Substitutions in a nanobody modelled against MMS19

The target is the MMS19 nucleotide excision repair protein from Mucoromycota, possibly a single domain of it.

Target sequence: MLTNCILLLKLFPLLIQSLSLPDPNLKVSTLDTFHMTTADAPQVVVTHVNSLIPAMLNLSKATEANTMKVRIAALRCLSQFPSALRYDVLRPFKTQVLAELAQALDDKKRLVRRHAVDCRAKWLVLNSHI

Starting nanobody, numbered sequentially along the chain: DVQLVESGGGLVQPGGSLRLSCAYSGSISSIAYIDWYRQAPGKERELVAGIPVIPGLKADSTNYADSVKGRFTISRDSAKNTVYLQMNSLKPEDTAVYYCNALTLRGGRLSEYWGQGTQVTVSS

Computed backbone of the complex, before any changes:
């Protein structure tokens, strides 16, 4: 709906800012919102990829601030982008994403590694126009 | 669910001031944004001001309608679960019922909740 898209555009910058707050439950809820929005309104997400991709890569890494649930949620969002967003938007990030996934591929938690493998596979098949 | 209760309306002379309060309760952790709207007799409801209310997030993304910029200030007190609208230099055209609106986000779903409104009358 047009009204929902306008409301999402209002909220999206605020949700991105909230990823820097320390509460891990808020981070997971926010990432789940981005995951749903990518499916339902990709045009909103596209305008924010310059902020979202680096933030999600940072949140996918095993640090004290990034719980297992936060790391998994970030990887789920990143893994969705190649199928939901236009190639020309994502192409500039492909090398960075593949390089920075290395830590999640070597994560201590098996479930995080599984999501990282899935994410890498989807970014690798991001079309042949490399 | 979310409940919103507005207060602070009344009769005031032109040039006067009022402070409206919007107390929110219920599922408050899902509230991302609070707006004030107003509706004058015979007119459509219009946005007046808005403020983010995400816990821990600073309220530096406030919005104002052009007609109230410089005269109205929106603020929040998260300890009291209340958003305020300070209205200065009031004009007869500010006469309206003022409504509080909460925009909630839960599991990626947007919902809106409305208060019942508070009357503001600016008259000499």
């Amino acid at each position: 709906m047009l009204t929902n898209c306008i409301l999402l555009l209002k909220l999206f910058p605020l949700l991105i800012q909230s990823l820097s707050l320390p509460d891990p439950n808020l981070k997971v809820s926010t990432l789940d919102t981005f995951h749903m929005t990518t499916a339902d309104a990709p045009q909103v997400v596209v305008t924010h990829v310059n902020s979202l991709i680096p933030a999600m890569l940072n949140l996918s890494k095993a640090t004290e601030a990034n719980t297992m649930k936060v790391r998994i949620a970030a990887l789920r969002c990143l893994s969705q982008f190649p199928s939901a967003l236009r190639y020309d938007v994502l192409r500039p990030f492909k090398t960075q994403v593949l390089a920075e996934l290395a830590q999640a591929l070597d994560d201590k938690k098996r479930l995080v590694r599984r999501h990282a493998v899935d994410c890498r596979a989807k970014w690798l098949v991001l079309n042949s126009h490399i | 669910d979310v409940q919103l209760v507005e207060s602070g309306g009344g009769l005031v002379q032109p040039g006067g001031s009022l402070r409206l309060s919007c107390a929110y309760s219920g599922s408050i952790s899902s509230i991302a944004y609070i707006d004030w709207y107003r509706q004058a007799p015979g007119k459509e409801r219009e946005l007046v001001a808005g403020i983010p209310v995400i816990p821990g997030l600073k309220a530096d993304s406030t919005n104002y309608a052009d007609s109230v910029k410089g005269r109205f200030t929106i603020s929040r007190d998260s300890a009291k679960n209340t958003v305020y609208l300070q209205m200065n230099s009031l004009k007869p055209e500010d006469t309206a019922v003022y409504y509080c609106n909460a925009l909630t986000l839960r599991g990626g779903r947007l919902s809106e909740y409305w208060g019942q409104g508070t009357q503001v009358t600016v008259s000499s």

All structures and binding effects here were predicted by evaluating computer-built interfaces, and none was measured.

The first round combined Y33F, G56P and L105F. The nanobody's Tyr33, in CDR1, had rested on the target's Lys10, Leu11 and Leu14, Gly56 in CDR2 had grazed target Leu21, and Leu105 in CDR3 had met target Leu15 and Thr33. The variant scored far below the starting design. It could not be placed reliably on the target, leaving the cause open.

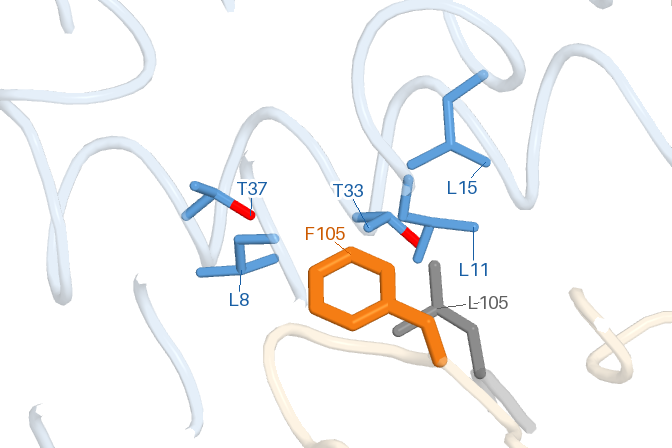
L105F near target Leu11, Leu15 and Thr33, with the old side chain gray, the new one orange and target residues blue. Dashes in these pictures mark polar contacts in a single prediction; the description keeps to bonds found in a majority of the models.

Round two paired L105E with L57R, replacing a CDR2 leucine that lay against target Leu14, Gln17 and Leu21. Binding was predicted to be much weaker. No dependable pose emerged, but putting charges on largely hydrophobic surfaces was a plausible cost.

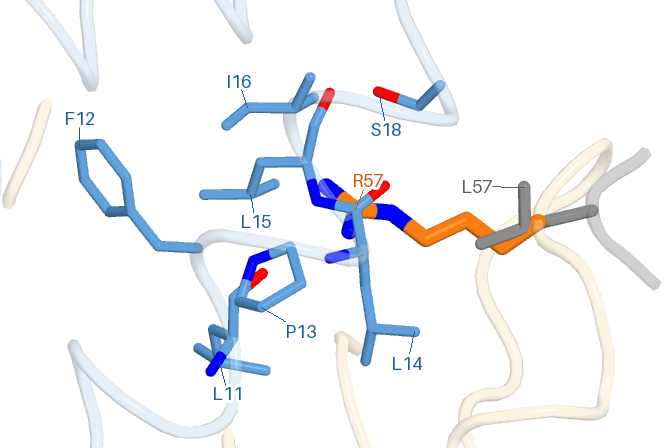
L57R, laid onto the earlier design's pose, near target Leu14, Leu15 and Ser18.

Round three tried Y33F with P52Y and E112R. Pro52 in CDR2 had touched target Leu14, while Glu112 in CDR3 had only brushed target Leu7. This scored far below the start. Its placement was uncertain, so crowding by the larger tyrosine remained a guess.

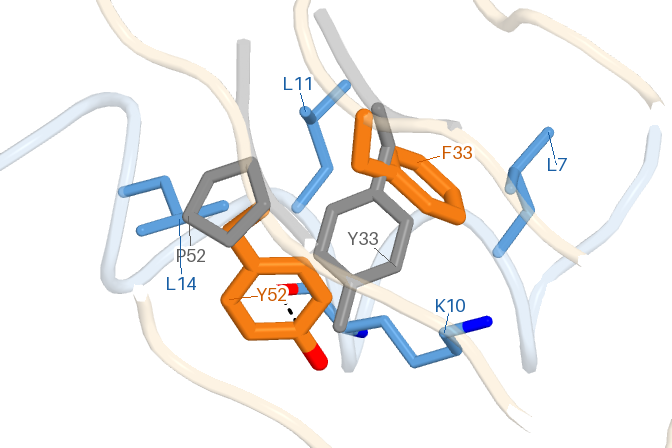
Y33F and P52Y near target Lys10, Leu11 and Leu14.

In round four, A32L and Y33I changed neighbouring CDR1 residues that both contacted target Leu11. The pair was predicted to bind more weakly, with no trustworthy geometry to show why.

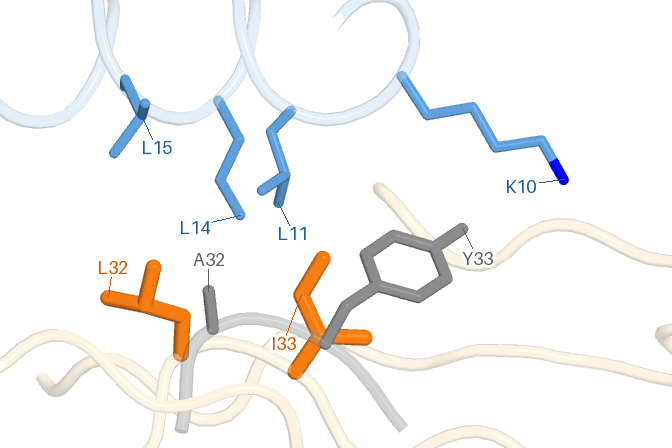
A32L and Y33I near target Lys10, Leu11, Leu14 and Leu15.

Round five introduced Y33V and I54V, the latter at a CDR2 contact with target Leu26. It scored below the start. The binding mode was unresolved, although shortening both side chains might have left less surface buried.

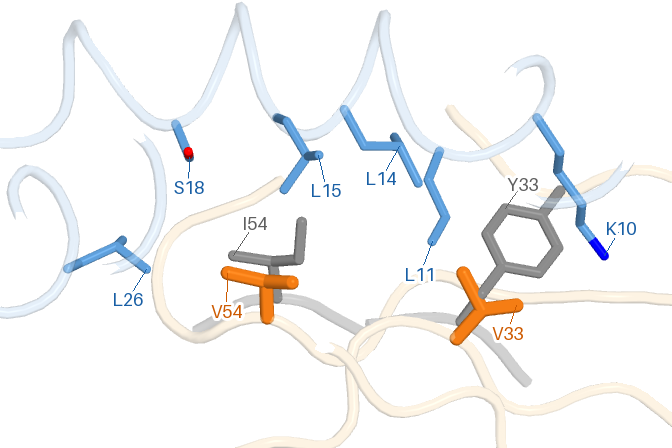
Y33V and I54V near target Leu11, Leu14 and Leu26.

Round six made A32N and I54L, at the contacts with target Leu11 and Leu26 respectively. Predicted binding was much weaker, and the model settled on no convincing arrangement that could explain it.

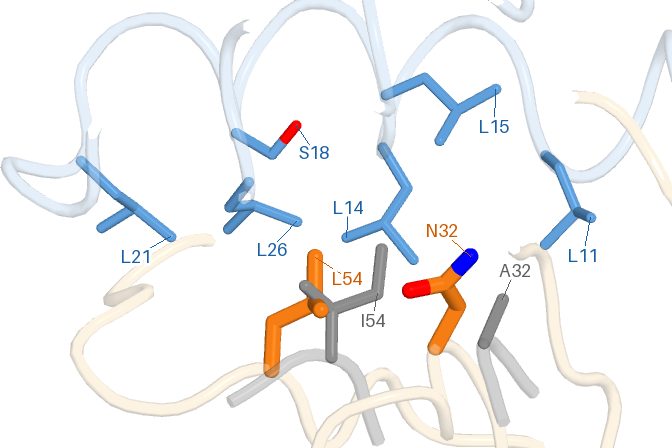
A32N and I54L near target Leu11, Leu14 and Leu26.

Round seven combined L57F, beside target Leu14, Gln17 and Leu21, with G108L, at a CDR3 glycine that scarcely reached target Thr33 and Met36. It scored far below the start, which remained the best design so far. Without a credible pose, neither substitution could be singled out.

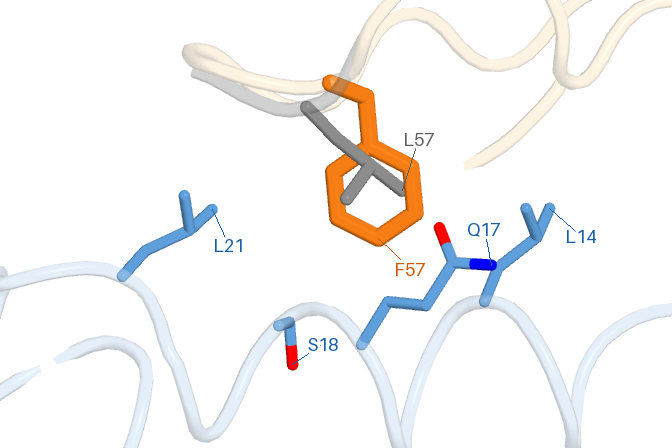
L57F near target Leu14, Gln17 and Leu21.

Round eight brought L103I and L110P to CDR3. Leu103 had sat against target Leu7 and Leu11, and Leu110 against target Asn4 and Leu8. The variant was predicted to bind more tightly, and both substitutions were carried forward. The old contacts survived, while Ile103 added target Lys10 and Pro110 added target Leu7. The nanobody's Ser61 also gained a hydrogen bond to target Gln17. A branched side chain and a proline may have steadied the loop against this leucine-rich helix, though their contributions were not separated.

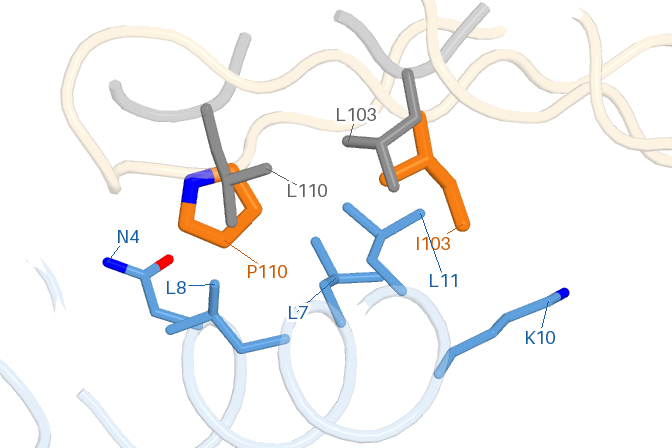
L103I and L110P near target Asn4, Leu7, Leu8, Lys10 and Leu11.

Round nine tested L105R and G108I. Leu105 by then touched target Leu11, Leu15 and Thr33, while Gly108 skirted target Leu8, Thr33, Met36 and Thr37. The result scored far below the best design so far. Arg105 retained only Leu15 and Ile108 leaned on Met36, while the nanobody's Ala32 and Pro110 lost target Leu11 and Asn4 respectively. The charged arginine probably fitted this mostly nonpolar site less well than leucine.

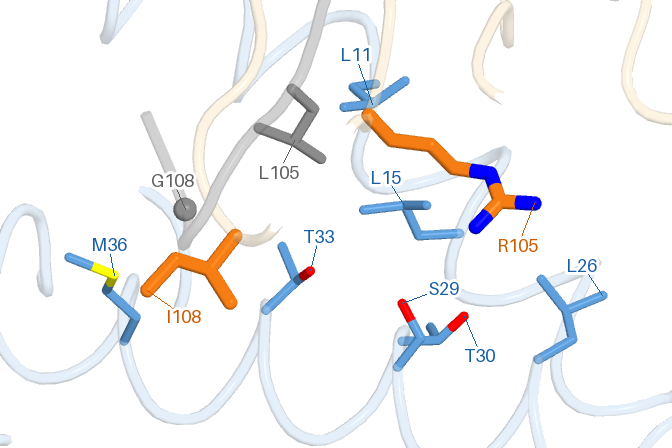
L105R and G108I near target Leu11, Leu15, Thr33 and Met36.

Round ten paired D35E with G108H. Asp35 in CDR1 had formed a salt bridge with target Lys10, and Gly108 had offered only glancing contact. Binding was predicted to be tighter, and both were kept. The longer Glu35 preserved the bridge and also lay against the lysine. His108 covered target Ser29, Asp32, Thr33 and Met36 and hydrogen-bonded to Thr33. The nanobody's Tyr37 gained a hydrogen bond to Lys10, while its Tyr33 lost contact with that residue. A ring able both to pack and to hydrogen-bond seemed well suited to the partly polar surface around target Thr33.

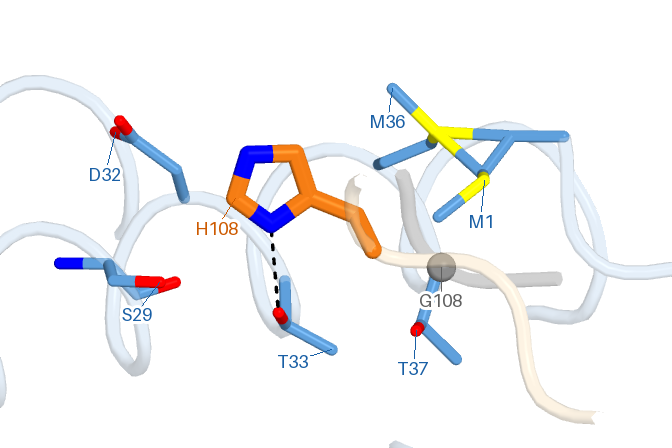
G108H near target Ser29, Asp32, Thr33 and Met36.

Round eleven made I31V and A32F in CDR1. Ile31 had no persistent contact, and Ala32 now only grazed target Leu11 and Leu14. The variant scored above the best design so far and replaced it. Val31 settled onto target Leu14 and Leu15, whereas Phe32 stayed peripheral. The nanobody's Ile54 picked up target Gln17 and its Arg109 reached target Met36, but its Leu57 lost target Leu14 and the Ser61 hydrogen bond disappeared. A reseating that brought valine onto the leucines was one possible explanation.

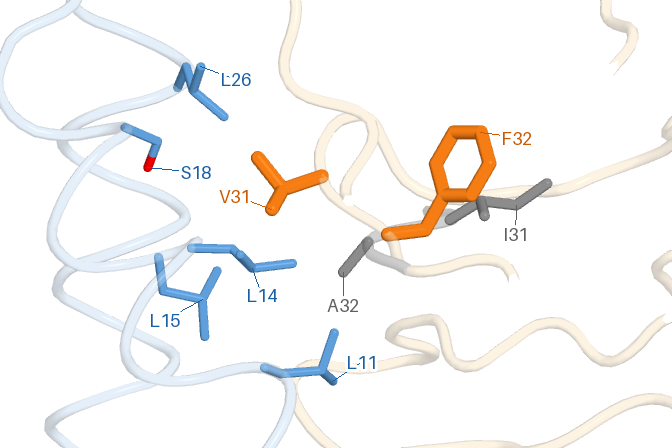
I31V and A32F near target Leu11, Leu14 and Leu15, with the old binder laid onto the new pose.

Round twelve tried E35D and H108T. Glu35 had engaged target Lys10, and His108 had hydrogen-bonded to target Thr33 and the backbone of target Ser29. The variant was predicted to bind much more weakly. Asp35 kept the salt bridge but not the packing, and the nanobody's Tyr33 returned to Lys10. Thr108 still touched target Asp32, Thr33 and Met36 but made neither hydrogen bond, and Arg109 slipped off Met36. Losing histidine's reach and polar contacts was the likelier cause, though it was not tested alone.

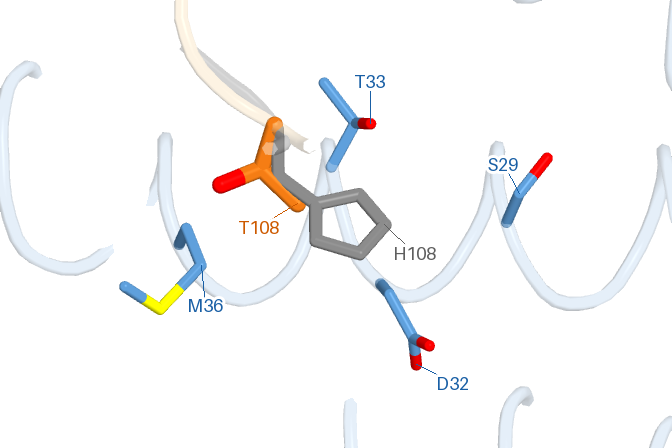
H108T near target Ser29, Asp32, Thr33 and Met36.

Round thirteen combined Y33I, P52D and P55L. Tyr33 and Pro52 both rested on target Leu14, while Pro55 in CDR2 lightly touched target Leu21 and Leu26. This scored above the best design so far, and all three were retained. Ile33 spanned target Lys10, Leu11 and Leu14, Asp52 stayed on Leu14, and Leu55 merely brushed Leu21. Glu35 and Ile103 stopped packing against Lys10, though the salt bridge held. Isoleucine may have fitted the helix better in this setting, but Y33I had also appeared in round four's lower-scoring variant, so its value might depend on its neighbours.

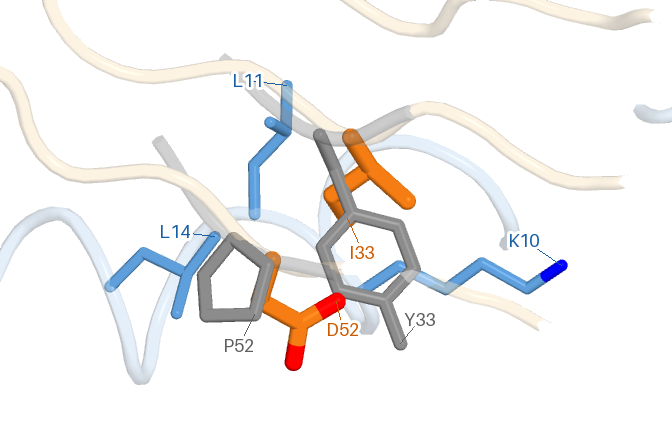
Y33I and P52D near target Lys10, Leu11 and Leu14.

Round fourteen introduced P110G and E112A. Pro110 had covered target Asn4, Leu7 and Leu8, and Glu112 had lain against Leu7. Predicted binding was about the same, and neither was adopted. Gly110 traded packing for a backbone hydrogen bond to Asn4, and Ala112 kept Leu7. Ile103 regained target Lys10, Arg109 shifted from target Met36 to Asn4, and His108 lost target Ser29. The gains and losses may have cancelled.

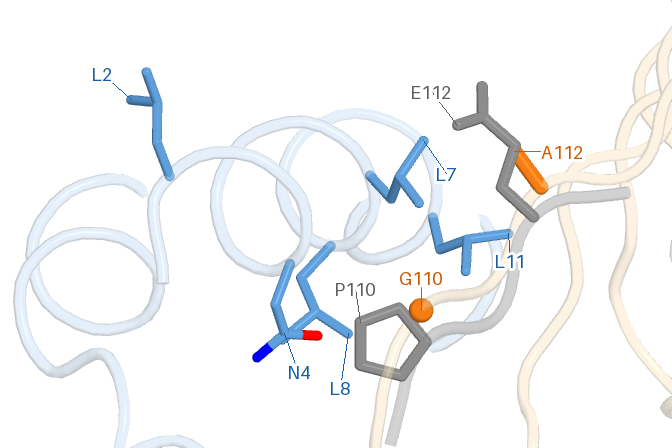
P110G and E112A near target Asn4, Leu7 and Leu8.

Round fifteen made E35Q and R109H. Glu35 had formed a salt bridge with target Lys10, and Arg109 in CDR3 another with target Asp40 while resting on Met36. The variant scored roughly level with the best design so far and was not kept. Gln35 hardly touched Lys10, His109 retained only Met36, and Leu105 lost target Thr33. The contacts did not explain the unchanged outcome, which suggested that neither bridge was essential.

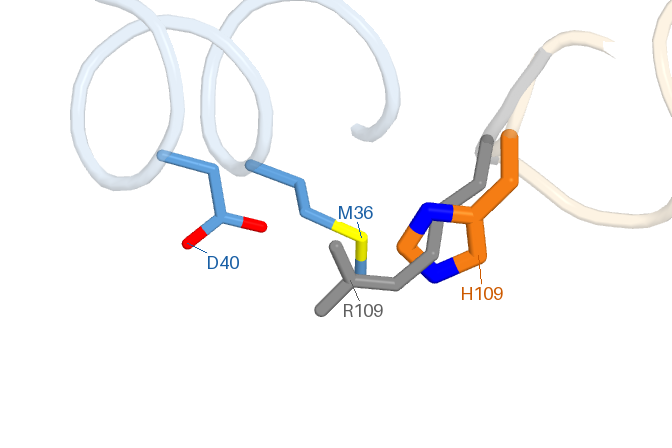
R109H near target Met36 and Asp40.

The overall best came from round thirteen, carrying I31V, A32F, Y33I, D35E, P52D, P55L, L103I, G108H and L110P. It scored far above the start, with a confidently modelled interface.

Final sequence: DVQLVESGGGLVQPGGSLRLSCAYSGSISSVFIIEWYRQAPGKERELVAGIDVILGLKADSTNYADSVKGRFTISRDSAKNTVYLQMNSLKPEDTAVYYCNAITLRGHRPSEYWGQGTQVTVSS

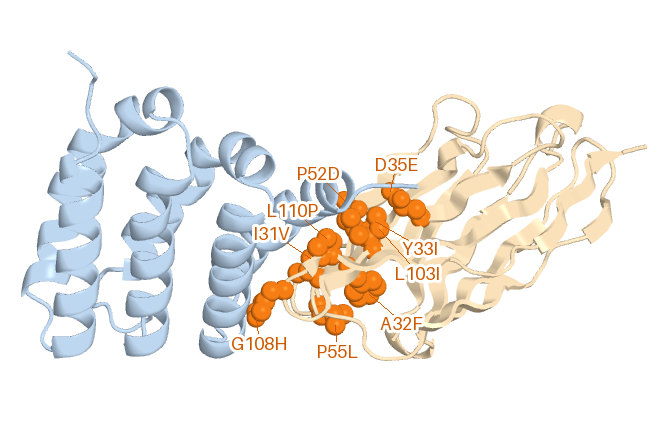
The final complex, with the target pale blue, the binder pale orange and side chains that differ from the start as orange spheres.

The predictions favored aliphatic side chains against the target's helical leucines. The nanobody's Val31, Ile33, Ile103 and Leu105 together covered target Leu7, Leu11, Leu14 and Leu15, flanked by its Ile54 on Leu14, Gln17 and Ser18 and its Leu57 on Leu21. At position 108 they favored histidine, which could pack and hydrogen-bond around target Ser29 and Thr33. Proline at 110 suited target Asn4, Leu7 and Leu8, although glycine was tolerated alongside E112A. The salt bridges from positions 35 and 109 appeared optional. The changes to avoid were charged or aromatic replacements at 57 and 105, and leucine, isoleucine or threonine at 108, with the caveat that each scored poorly only in combination with other substitutions.